The target is a CBM2 domain-containing protein from Oxalobacteraceae.

Target sequence: MATPISQCSVFIQIWIDTNAVQAGQTKGIYLVDNRTSGGSQNEGSVNLQTNCTRGSFICWTIIPIDPNFVASGGSVQIQSIGNSNVWGDSGQPQRVDNWNFTGQAQSGTSGNYALGLNVQAPGGSGISLSINPGIAAH

Starting minibinder sequence: MSVEVLEKLIKGFMEVLKDNPGEDAYELMRDFLEEFAEEEGFTDDDFKLGDYILTQITENYLN

Every structure and every change in binding described here is a computed prediction, not a measurement.

The first trial changes the binder's glutamate 7, which rests against target Tyr30, to isoleucine. Predicted affinity falls. Ile7 touches target Tyr30 and Gly44, but the binder shifts and its Leu6 loses target Asp17 and Tyr30. That rearrangement may cost more than the added hydrophobic surface returns, and the starting design remains the incumbent.

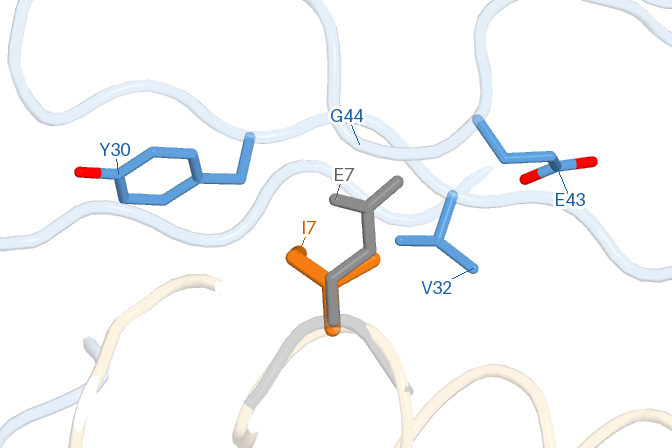
Glutamate 7 (gray, overlaid on the new pose) to isoleucine (orange), with target Tyr30 and Gly44 in blue. Throughout, dashed lines are the polar contacts of just the one model drawn; the text follows the consensus of the predictions, so the two can differ.

Binder methionine 14, lying against target Val32 and Glu43, is changed to lysine. Predicted binding is far weaker, and no reliable complex emerges. A charge is probably a poor substitute for an uncharged chain beside the target's valine, even with a glutamate nearby.

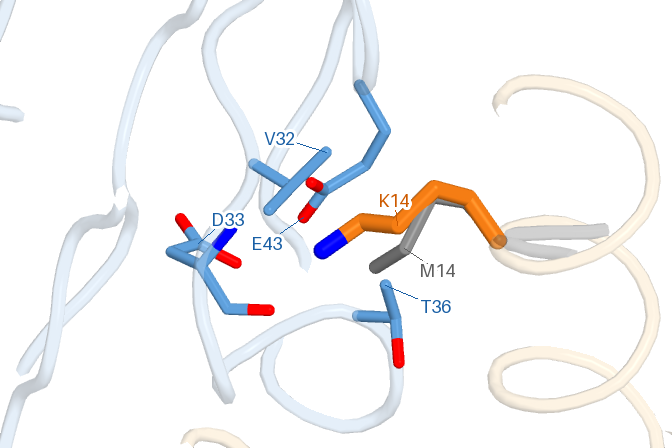
Methionine 14 to lysine, overlaid on the earlier pose, with target Val32 and Glu43.

In the binder's third helix, leucine 49 contacts target Ile65. Changing it to isoleucine is predicted to boost binding greatly, and the variant becomes the incumbent. Ile49 only grazes Ile65, but binder Tyr52 gains target Ile63 and binder Ile57 gains target Val32. The benefit therefore seems indirect, perhaps a better seating of the helix.

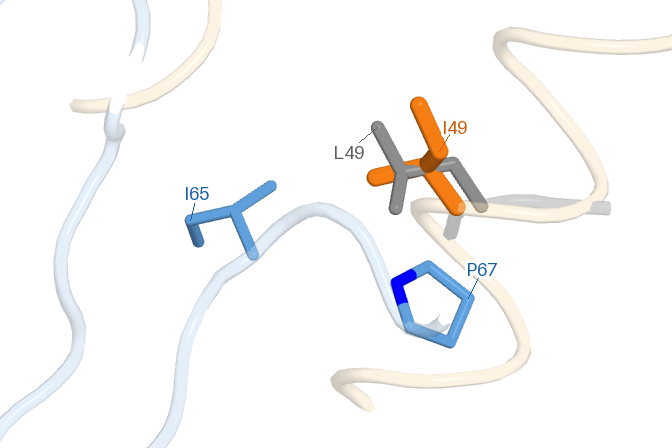
Leucine 49 to isoleucine, with target Ile65 and Pro67.

Valine 3 to histidine alters a binder residue whose backbone hydrogen-bonds to target Tyr30. Predicted affinity rises, and the edit is kept. His3 retains the bond and also leans on target Lys27. A polar, largely uncharged side chain may suit this spot better than a hydrophobic one.

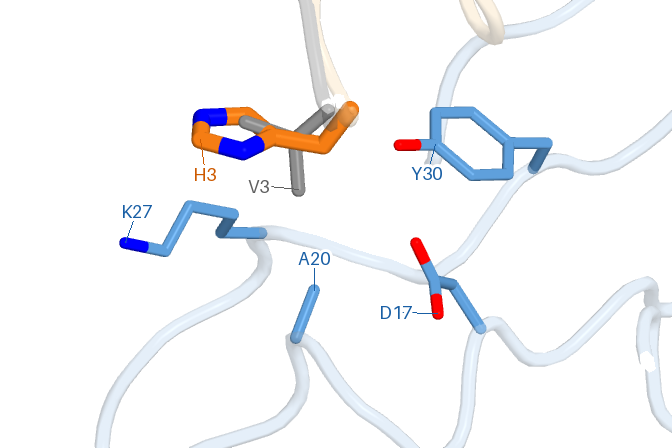
Valine 3 to histidine, with target Lys27 and Tyr30.

The following trial takes that histidine 3, with its contacts to target Lys27 and Tyr30, to serine. Predicted binding is essentially unchanged, so histidine stays. Ser3 merely brushes target Asp17, Ala20, Lys27 and Tyr30, which suggests that close packing by the ring is dispensable.

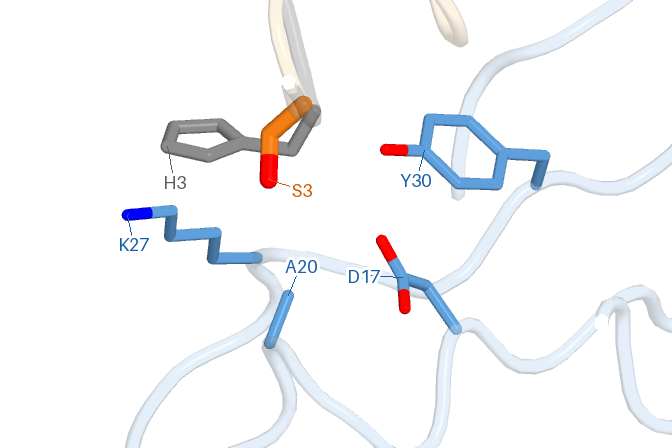
Histidine 3 to serine, with target Asp17, Ala20, Lys27 and Tyr30.

Binder leucine 6, nestled among target Asp17, Tyr30 and Ile65, is changed to isoleucine. The result is a better predicted binder and the new incumbent. Ile6 keeps the same partners, while binder Ile10 gains target Trp15 and binder Tyr61 loses target Asn34 and Thr36. Branching nearer the backbone may settle the first helix more snugly on the target's aromatic residues.

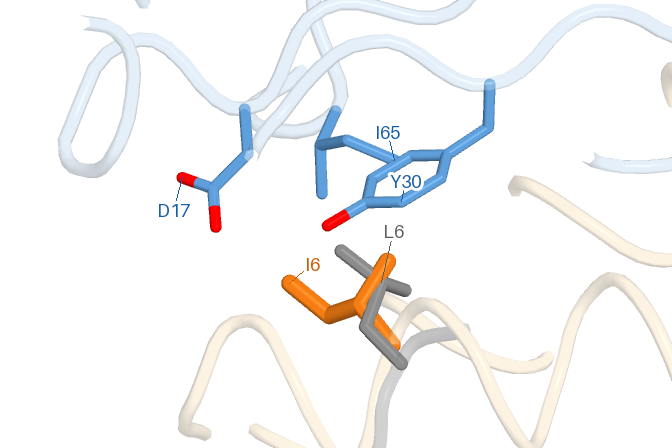
Leucine 6 to isoleucine, with target Asp17, Tyr30 and Ile65.

Isoleucine 57 to lysine replaces a binder side chain that sits on target Trp15 and Val32. Predicted affinity falls sharply, and the binder can no longer be placed with confidence. The likely cause is the cost of burying a charge against these nonpolar residues.

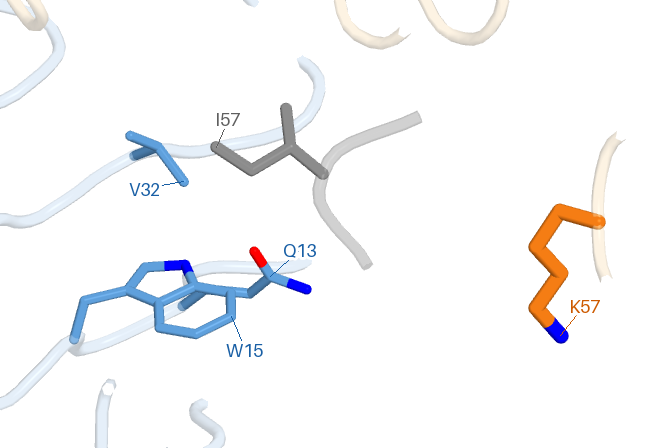
Isoleucine 57 to lysine, overlaid on the earlier pose, with target Trp15 and Val32.

The incumbent's histidine 3 now touches target Ala20 and Lys27, alongside its backbone bond to Tyr30. Changing it to lysine gives a far poorer predicted binder, with no dependable structure. Since valine, histidine and serine are all accommodated here, repulsion between a full positive charge and target Lys27 is a plausible explanation.

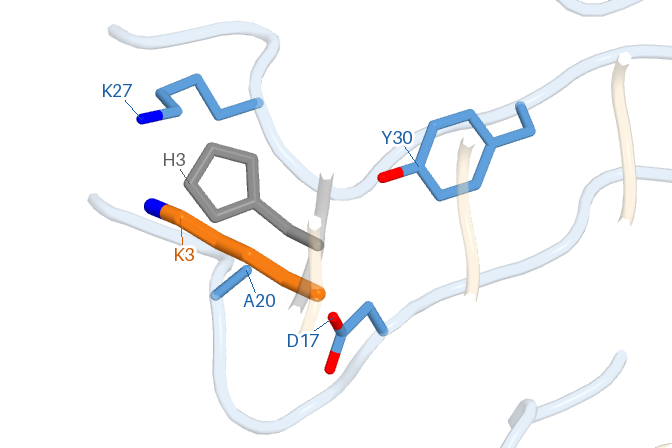
Histidine 3 to lysine, with target Ala20, Lys27 and Tyr30.

Binder asparagine 60 lies against target Phe11 and Gln13 and hydrogen-bonds to the Phe11 backbone. Editing it to tyrosine is predicted to diminish binding. Tyr60 keeps both neighbours but loses the bond, and binder Asn63 parts from Phe11. The compact amide apparently supplies a hydrogen-bonding geometry that the larger ring cannot.

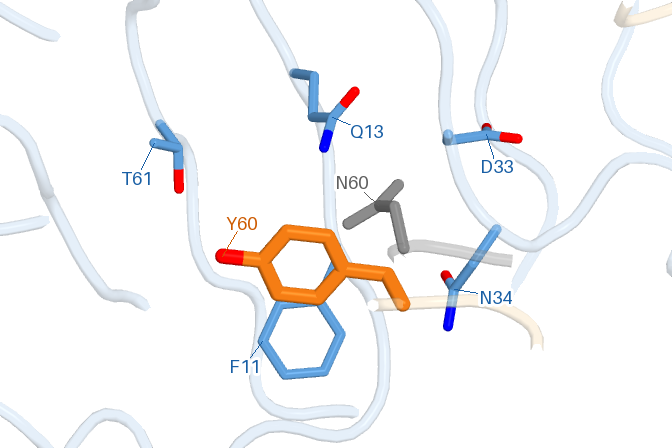
Asparagine 60 to tyrosine, with target Phe11 and Gln13.

Methionine 14 to glutamate revisits the binder position beside target Val32 and Glu43. Predicted binding is much weaker, and the placement of the binder is uncertain. Repulsion from Glu43 may contribute, but lysine also fares badly, so the loss of a nonpolar contact better explains both results.

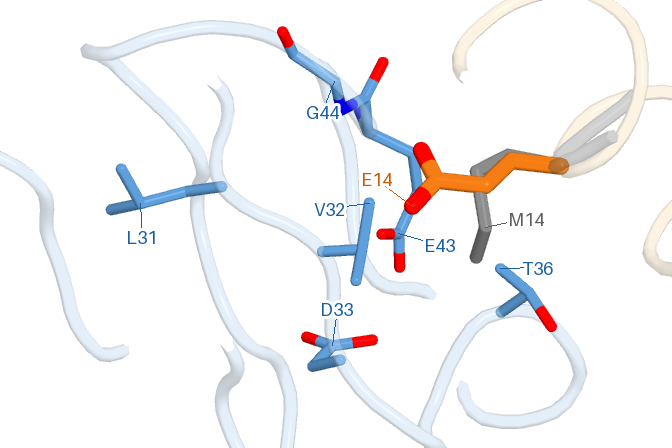
Methionine 14 to glutamate, overlaid on the earlier pose, with target Val32 and Glu43.

Binder isoleucine 10, which spans target Trp15 and Tyr30, is changed to alanine. Predicted affinity falls steeply, leaving no trustworthy model of the complex. A methyl group is probably too short to fill the space by these rings.

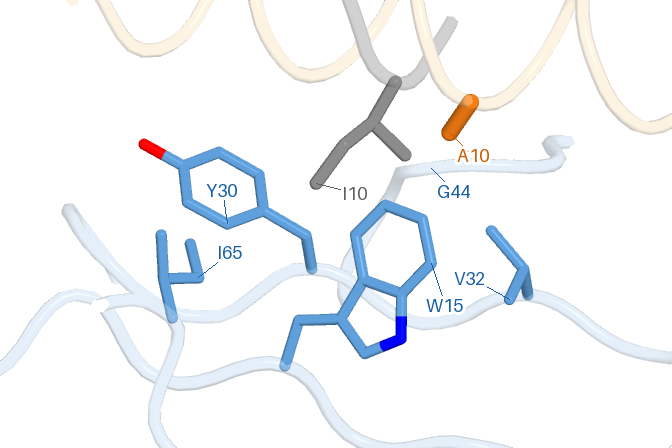
Isoleucine 10 to alanine, with target Trp15 and Tyr30.

Isoleucine 10 to phenylalanine alters the same contact with target Trp15 and Tyr30. This variant is a poorer predicted binder than the incumbent. Phe10 still reaches both rings, but other contacts are reshuffled: some form, while binder Lys11 loses target Gly44 and binder Ile53 loses target Ile65. Together with the alanine result, this suggests a site that selects for size and shape as well as hydrophobicity.

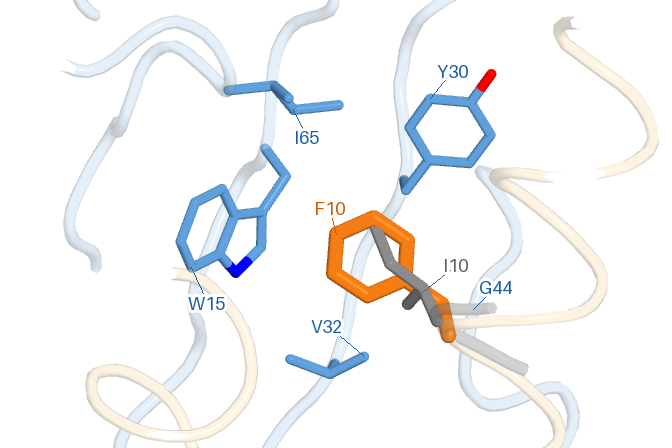
Isoleucine 10 to phenylalanine, with target Trp15, Tyr30, Gly44 and Ile65.

Binder valine 5, which has no persistent contact with the target, is changed to threonine. Predicted affinity holds about level, and valine is retained. Thr5 likewise finds no lasting partner, so its hydroxyl presumably has little bearing on the interface.

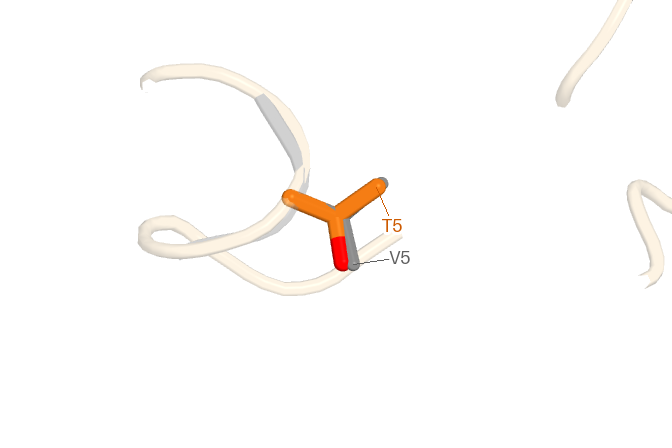
Valine 5 to threonine, with no target residue near enough to draw.

Glutamine 56 to asparagine shortens a binder residue that rests on target Trp15 and hydrogen-bonds through its backbone to target Gln13. Predicted binding scarcely changes, and the incumbent stands. Asn56 preserves both interactions, probably because neither needs the extra methylene group.

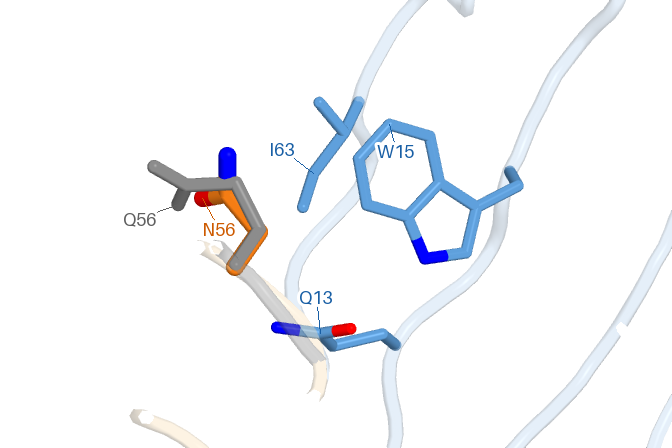
Glutamine 56 to asparagine, with target Gln13 and Trp15.

Binder lysine 11 touches target Gly44 and hydrogen-bonds to target Ser45. Changing it to arginine leaves predicted affinity much the same, and the edit is not adopted. Arg11 only skims target Glu43 and Gly44, implying that the bond to Ser45 contributes little.

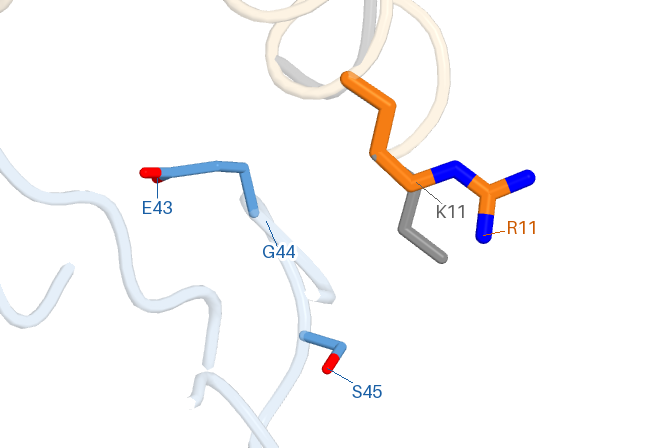
Lysine 11 to arginine, with target Glu43, Gly44 and Ser45.

Leucine 17 to phenylalanine enlarges a binder residue in light contact with target Thr36 and Ser37. Predicted binding is weaker. Phe17 makes no stable contact with the target, and although binder Tyr61 gains target Asp33 and Asn34, binder Asn60 loses its bond to target Phe11 and binder Asn63 also leaves that residue. The ring may disturb how the helices sit, weakening a distant polar anchor.

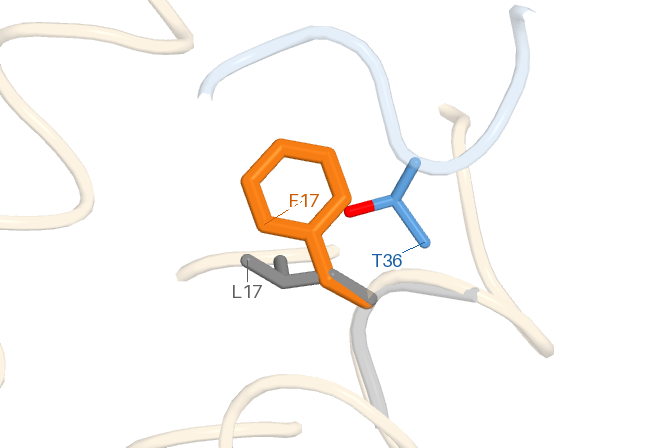
Leucine 17 to phenylalanine, with target Thr36.

The best design overall carries valine 3 to histidine, leucine 6 to isoleucine and leucine 49 to isoleucine. It is a far better predicted binder than the starting design, and its interface is modelled with confidence.

Final sequence: MSHEVIEKLIKGFMEVLKDNPGEDAYELMRDFLEEFAEEEGFTDDDFKIGDYILTQITENYLN

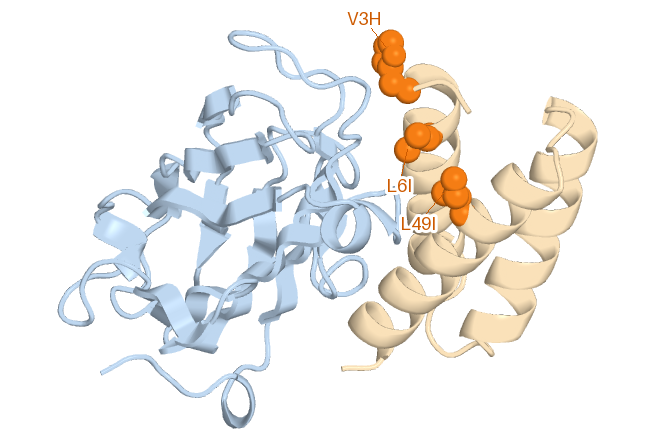
The final complex, with the target pale blue, the binder pale orange and the edited side chains His3, Ile6 and Ile49 as orange spheres.

The predictions favor a binder whose first and third helices cover target Trp15, Tyr30, Val32 and Ile65 with well-fitted nonpolar side chains. Binder Ile6, Ile10, Met14 and Ile57 carry this surface, joined by Tyr52 and Ile53, which no trial edits. Shape matters: isoleucine is preferred to leucine at binder positions 6 and 49, the latter with hardly any direct contact, and to both alanine and phenylalanine at position 10.

Around this core, the predictions favor a binder with Asn60 bonded to the backbone of target Phe11, histidine or serine at position 3, glutamate over isoleucine at 7, and leucine over phenylalanine at 17. Binder positions 5, 11 and 56 tolerate the conservative edits tried. The changes most to be avoided, judging by predicted binding, are lysine at 3 or 57, either charge at 14, and a side chain as small as alanine at 10.